# A nanobody against a bacterial thioredoxin family protein

The binder, a 125-residue nanobody, covers a surface of helices, strands and loops on a bacterial thioredoxin family protein. This patch mixes hydrophobic side chains with lysines and exposed backbone.

Target sequence: MLKIQVVGSGCPSCQKLEAVCREIVSENQMEAEIEKITDFHQFADLGILLTPGLLINGKVASMGKIPVKATIKSWLDAANQ

Starting binder: EVQLVESGGGLVQPGGSLTLSCAASGFTYTPSYLAWYRQAPGKKRELVAGISIDGRTAYMDSVKGRFTISRDNAKNSVYLQMNSLRAEDTAVYYCATVENFSEGGYNGGTPSILWGQGTLVTVSS

Computed backbone of the complex, before any changes:
């Protein structure tokens, strides 16, 4: 089961990143948990320096941007192996 | 050995301004992300502002419009311009970067934050 964490203070970019992740998971029928992390006190433990942050299975995949949907799907496919 | 060294902290009155600086040394490449965190007495560190190598920035809500993060890639330095300071901004400010980061999370290492020693900012009348 994939673990997807979207990190941010609830800004529009953070909401869009979460929505893109949910869309990919739904469209591809992936078994995944998607968690929003909005408590900025947790960001240091997660390794986030710039929001929005994306973690896949506990590893920081990106920060400070919304990656192209196809790129996120590629990362999720690789992590689902 | 890589190091982050902060400077510019001090005592300032409410409404005042300070500029924090952080020099990154020992890096064989330009850090992709640099940030300022702060830690008030008795509290956990909180992300204040971050900046990417291509100049994207983000700020915590309480400092937005008052603080400006910038970086000089040629000097591997990051700055925090703090204006309209409030007592609530009193904290030790830490410069930070991330080690072992790779887009997509493909590296086997766990990403971890490299911290500077901190610089104290006190906002008091």
């Amino acid at each position: 089961m994939l673990k997807i964490q979207v990190v941010g203070s609830g800004c529009p970019s953070c909401q869009k990143l979460e929505a893109v992740c949910r869309e990919i998971v739904s469209e591809n029928q992936m078994e995944a948990e998607i968690e929003k992390i909005t408590d900025f006190h947790q960001f240091a433990d997660l390794g986030i320096l710039l929001t929005p942050g994306l973690l896949i299975n506990g590893k920081v995949a990106s920060m400070g941007k919304i990656p192209v949907k196809a790129t996120i799907k590629s990362w999720l496919d690789a992590a689902n192996q | 050995e890589v190091q982050l060294v902060e400077s510019g902290g001090g005592l300032v009155q409410p409404g005042g301004s300070l500029t924090l600086s952080c020099a990154a040394s020992g890096f064989t490449y330009t850090p992709s992300y640099l940030a300022w965190y702060r830690q008030a007495p008795g509290k956990k560190r909180e992300l204040v502002a971050g900046i990417s190598i291509d100049g994207r920035t983000a700020y915590m809500d309480s400092v937005k419009g008052r603080f400006t993060i910038s970086r000089d890639n040629a000097k591997n330095s990051v700055y925090l311009q703090m204006n309209s300071l409030r007592a609530e901004d009193t904290a030790v400010y830490y410069c930070a970067t991330v080690e072992n980061f790779s887009e997509g999370g493909y590296n086997g290492g766990t990403p971890s934050i490299l911290w500077g020693q901190g610089t104290l900012v006190t906002v008091s009348s």

Every structure and effect on binding described here comes from computation rather than experiment. Each variant is built from and compared with the reference, the best design so far. Numbering runs sequentially along each chain, with no antibody scheme, and all edits are in the binder.

## Y33G and F101L

Y33 in CDR1 rests on target L49, L50 and M63, hydrogen-bonding to the M63 backbone. F101 in CDR3 covers target V60 through M63. Does this pair undermine what the reference does well?

Prediction: Yes, severely, and no reliable pose emerges. Removing both rings probably sacrifices hydrophobic packing.

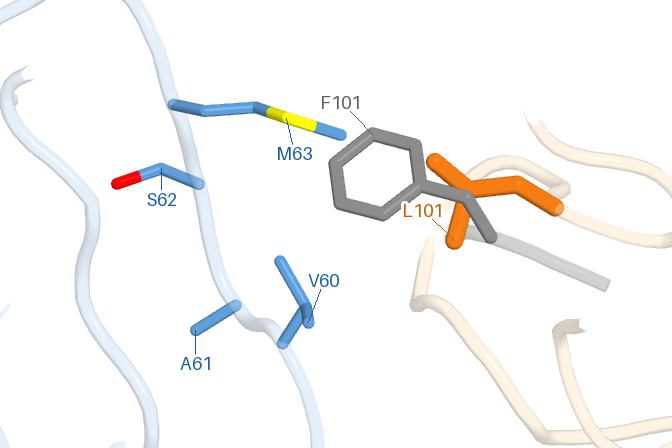
F101L overlaid on the reference pose, with the old side chain gray, the new one orange, and target V60, A61, S62 and M63 blue. The close-ups each come from a single predicted structure, whose polar contacts are dashed; a bond that most other predictions lack is treated as absent in the text.

## Y33R and R56K

Binder Y33 meets target L49, L50 and M63, while R56 in CDR2 leans against the like-charged target K65. Does this variant outperform the reference?

Prediction: No, it underperforms. R33 keeps the tyrosine's contacts, but K56 only grazes target L50 and G64. Binder E46 and A58 lose their packing on target F40 and L50, respectively, which may explain the decline.

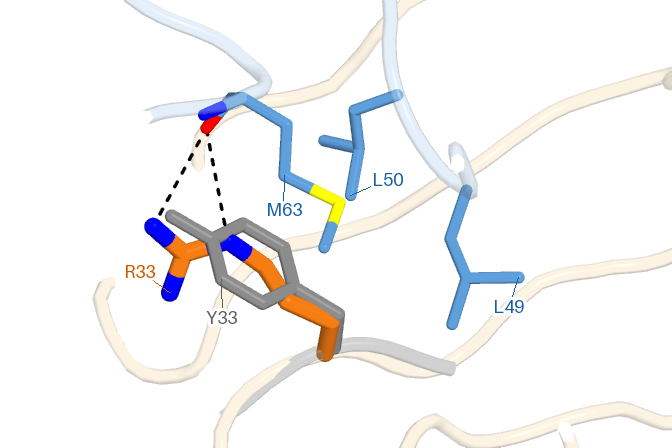
Y33R beside target L49, L50 and M63.

## E103L and I113L

In CDR3, E103 forms a salt bridge with target K65 and touches target W75, while I113 lies against target A44, G47 and L49. Is this variant a better, worse or equivalent binder?

Prediction: A worse binder, with an uncertain pose. Leucine cannot form the salt bridge, a plausible cost, though either edit could be responsible.

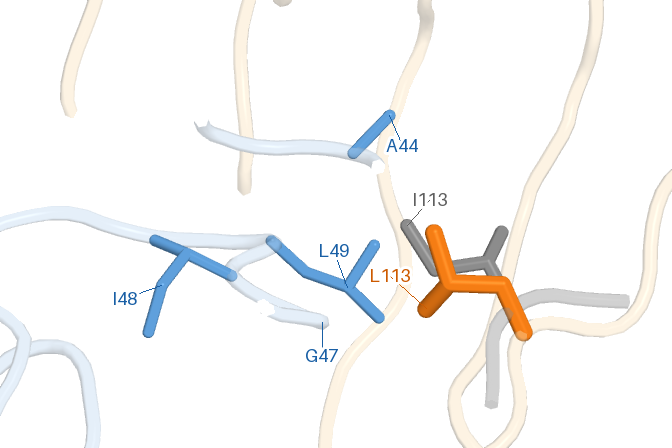
I113L beside target A44, G47, I48 and L49.

## S52Y and I113L

S52 in CDR2 skims target L50, and binder I113 contacts target A44, G47 and L49. Is binding stronger or weaker with these edits?

Prediction: Much weaker. No dependable pose is available to show why.

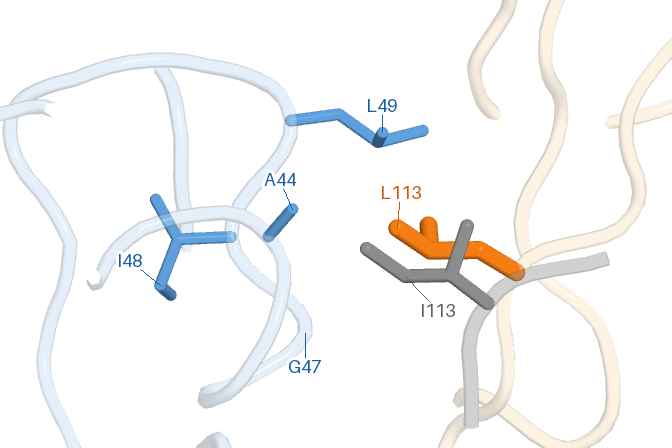
I113L with target A44, G47, I48 and L49.

## Y33W and Y106H

Binder Y33 sits on target L49, L50 and M63, and Y106 in CDR3 on target W75 and A78. Do these ring swaps improve binding?

Prediction: No, the variant binds worse and cannot be placed with confidence. Tryptophan may crowd its site, or histidine may cover the target helix less well.

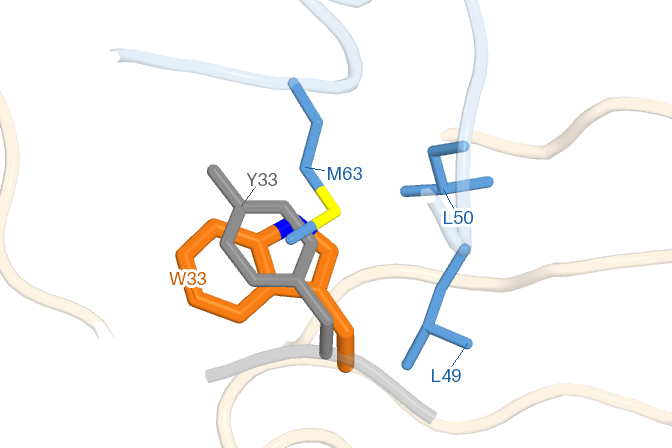
Y33W beside target L49, L50 and M63.

## R56Y and G104D

Binder R56 lies against target K65, and G104 in CDR3 makes a backbone-to-backbone hydrogen bond with target A61. How do these edits affect affinity?

Prediction: No discernible effect, so the starting design remains the reference. Y56 contacts target L50 and G64 and hydrogen-bonds to the target's T51 backbone. D104 loses the A61 bond and only brushes target K65 and W75. The binder's E103 salt bridge and A58 packing also disappear, so gains and losses may cancel.

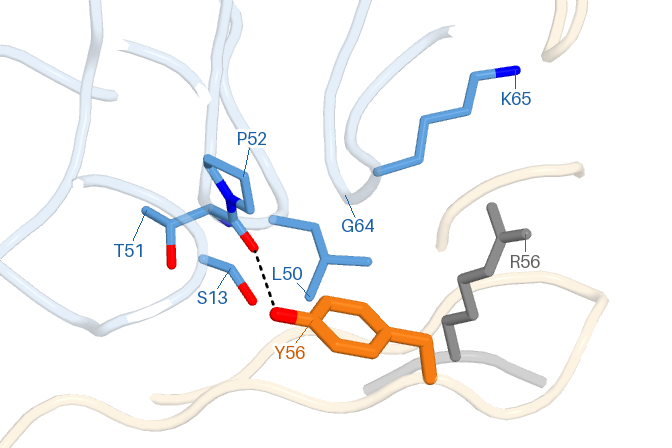
R56Y among target L50, T51, G64 and K65.

## Y33H and A58D

Binder Y33 touches target L49, L50 and M63, bonding to the M63 backbone, while A58 in CDR2 meets target L50. Do these edits undermine the reference?

Prediction: No, they build on it, and both are carried forward. H33 retains the packing without the hydrogen bond. D58 touches target L50 and T51 and hydrogen-bonds to T51's backbone and side chain. Carboxylates pair well with amide and hydroxyl donors, which may help here, but either edit could contribute.

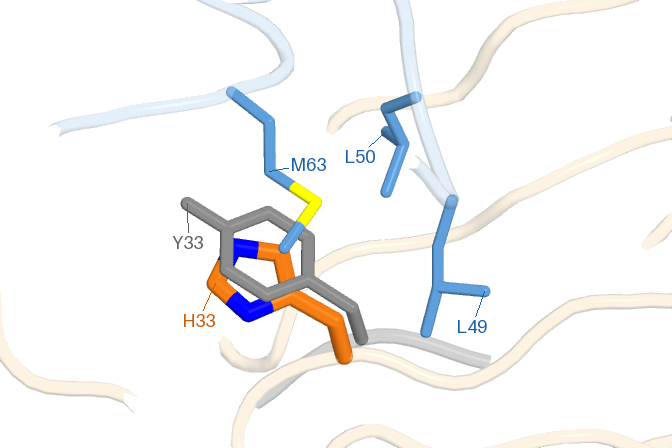
Y33H beside target L49, L50 and M63.

## V98D

V98 in CDR3 nestles against target L49 and M63. Does V98D outperform the reference at binding?

Prediction: Yes, and it becomes the new reference. D98 touches the same hydrophobic residues, so the contacts do not explain why a charge helps.

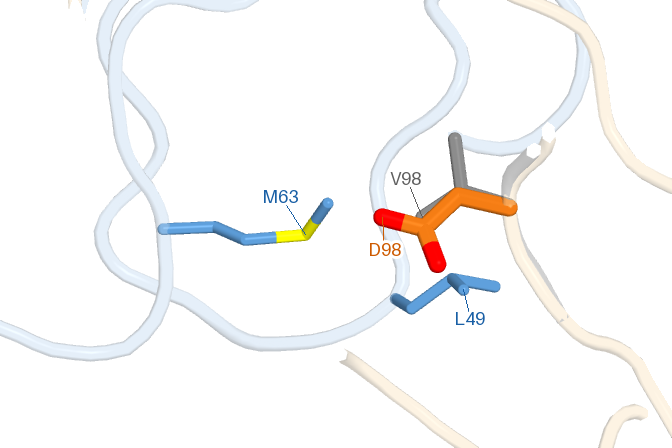
V98D beside target L49 and M63.

## G104W

Binder G104 pairs its backbone with that of target A61. Does tryptophan here make a better, worse or equivalent binder?

Prediction: A far worse binder. W104 reaches target W75 but gives up the A61 bond. Binder F101 loses target A61 and S62, and binder Y106 loses W75. The large ring probably displaces the loop.

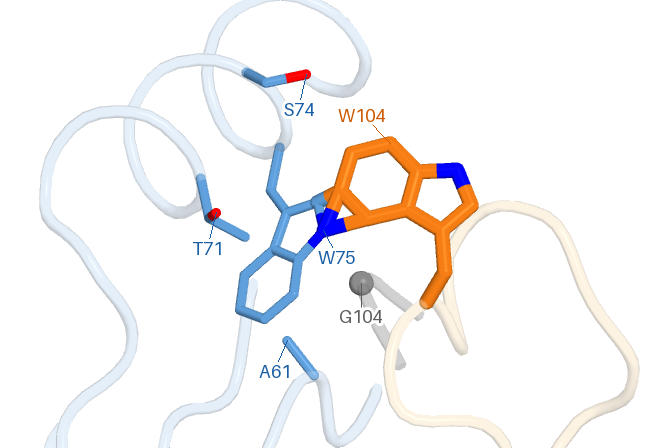
G104W with target A61, T71, S74 and W75.

## G104A and G105D

Binder G104 bonds to target A61, and its neighbor G105 lightly touches target K59, V60 and A61. Does replacing both make binding stronger or weaker?

Prediction: Much weaker. Neither new residue holds a consistent target contact. Binder Y106 picks up target K59, while binder F101 loses target S62. The loop may depend on backbone angles that glycine adopts most easily.

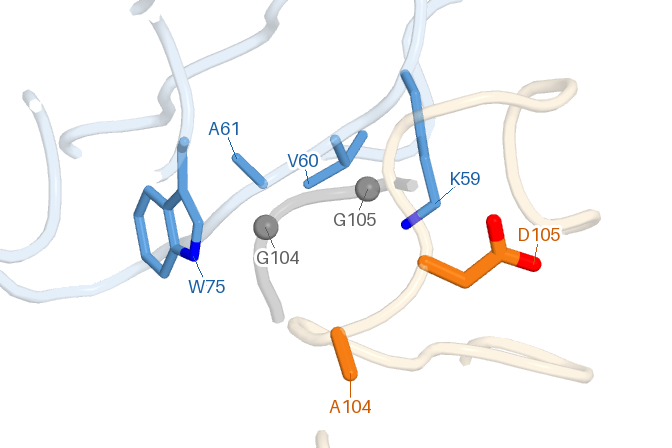
G104A and G105D with target K59, V60, A61 and W75.

## H33Y

Binder H33 rests on target L49, L50 and M63. Does restoring tyrosine improve binding?

Prediction: No, binding falls sharply. Y33 regains the bond to target M63, but binder D58 loses its packing and backbone bond with target T51. The smaller histidine seems to let D58 settle into place.

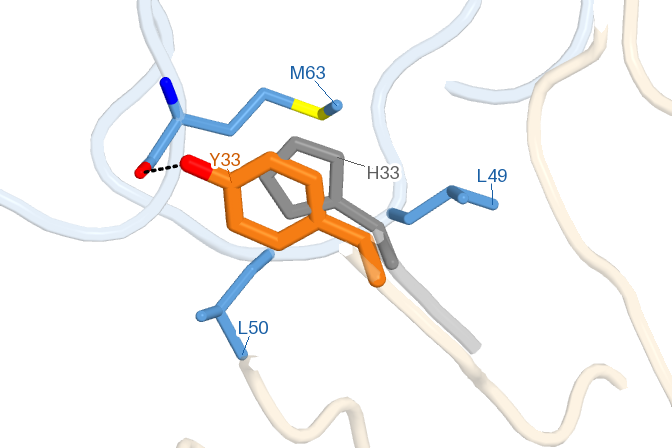
H33Y beside target L49, L50 and M63.

## H33R and S102W

Binder H33 contacts target L49, L50 and M63, while S102 in CDR3 grazes target V60 and A61. What do these edits do to affinity?

Prediction: Affinity decreases, although both positions keep their contacts. Binder Y37 and M60 gain target F43 and F40, respectively, but binder R56 leaves target K65 and binder D58 leaves target L50. A shift in how the binder sits may be responsible.

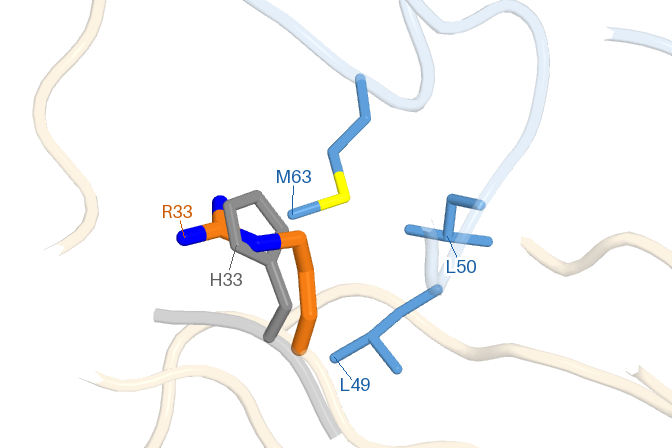
H33R beside target L49, L50 and M63.

## I51V

I51 in CDR2 scarcely reaches target L50. Does shortening it to valine undermine the reference?

Prediction: No, the variant keeps pace, and the reference retains I51. V51 makes the same marginal contact, probably too slight to matter.

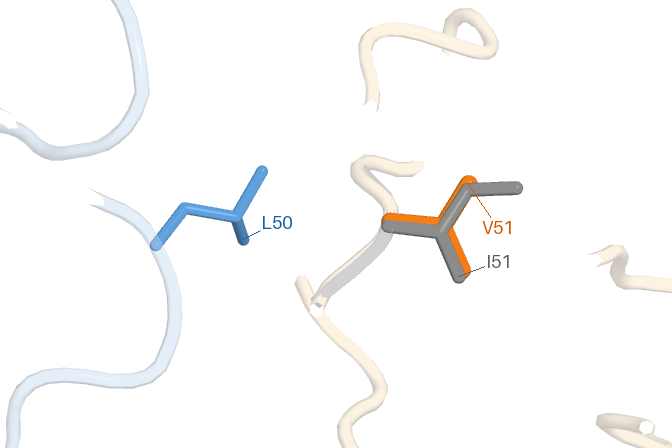
I51V near target L50.

## G104E

Binder G104 holds the backbone of target A61. Does glutamate here outperform the reference?

Prediction: No, it underperforms badly. The E104 backbone bonds to target W75 instead, while binder F101 loses target A61 and binder E103 loses its packing on W75. Adding a side chain again appears to disrupt the backbone pairing.

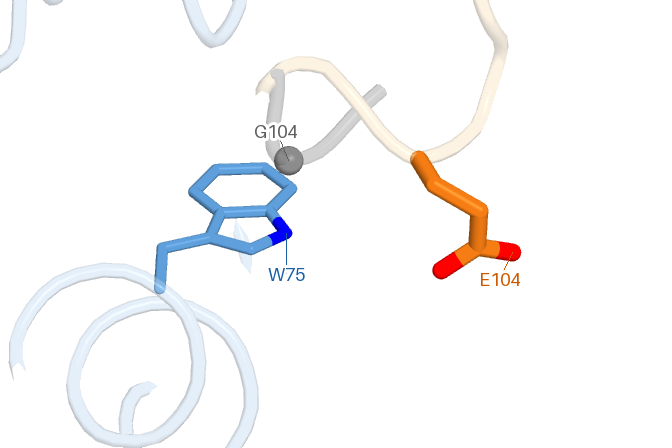
G104E near target W75, with the reference overlaid on the variant's pose.

## S52R and P111N

Binder S52 skims target L50, and P111 in CDR3 brushes target V60. Is binding stronger or weaker with this pair?

Prediction: Stronger, and both edits join the reference. R52 lies along target L50, G64 and K65 and bonds to the target's M63 backbone. N111 touches target K59 and V60 and bonds to the backbone of target L46, G58 and V60.

Binder R56 loses a bond to target G64, R52 replaces it as the like charge near K65, and binder Y106 leaves target A78. The new hydrogen bonds plausibly outweigh these costs, though neither edit is tested alone.

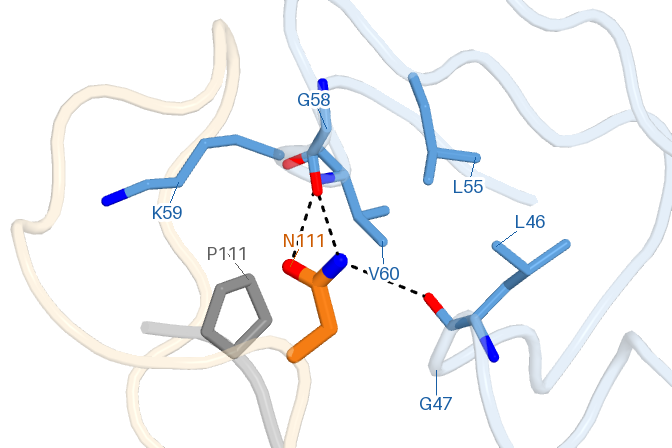
P111N among target L46, G58, K59 and V60.

## G50A and F101D

G50 in CDR2 lightly touches target L49 and L50, while binder F101 covers target V60, A61 and M63. Do these edits undermine the reference?

Prediction: Yes, severely, leaving no reliable pose. Aspartate is probably a poor substitute for a ring on this hydrophobic strand, though A50 could also cause crowding.

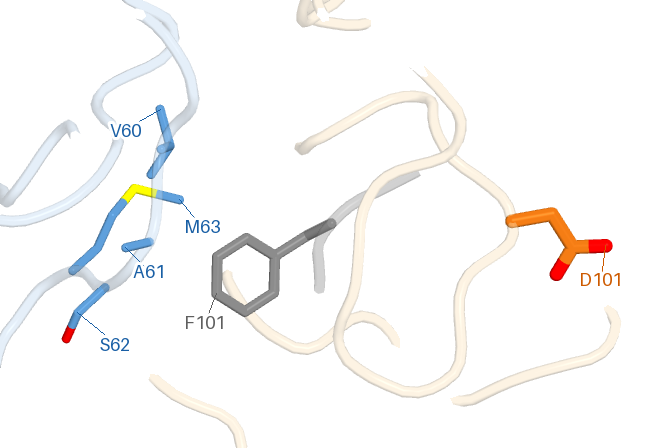
F101D overlaid on the reference pose, with target V60, A61, S62 and M63.

## The resulting design

The best design overall carries Y33H, S52R, A58D, V98D and P111N, and is predicted to bind far better than the start, with a confidently modelled interface.

Its sequence: EVQLVESGGGLVQPGGSLTLSCAASGFTYTPSHLAWYRQAPGKKRELVAGIRIDGRTDYMDSVKGRFTISRDNAKNSVYLQMNSLRAEDTAVYYCATDENFSEGGYNGGTNSILWGQGTLVTVSS

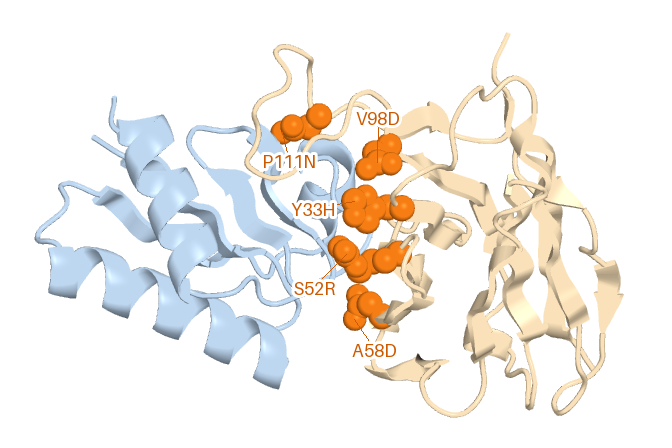
The whole complex, with the target pale blue, the binder pale orange and the changed side chains as orange spheres.

## What this target wants from a binder

The predictions favor covering target L49, L50 and M63 with binder H33, L47, F101 and I113, plus D98, whose advantage over valine is unexplained. Framework Y37 and W115 hold target A44, while binder E103 pairs with target K65 and binder Y106 covers target W75.

Around that core, they favor polar side chains that hydrogen-bond to exposed target backbone: binder R52, D58 and N111, each introduced alongside another edit. With D58 and D98 present, histidine suits binder position 33 much better than tyrosine.

They also favor glycine at binder position 104. Every replacement loses the bond to target A61, and only G104D, paired with R56Y, breaks even. Replacing binder F101, E103, Y106 or I113 also looks best avoided, although that evidence comes entirely from paired edits.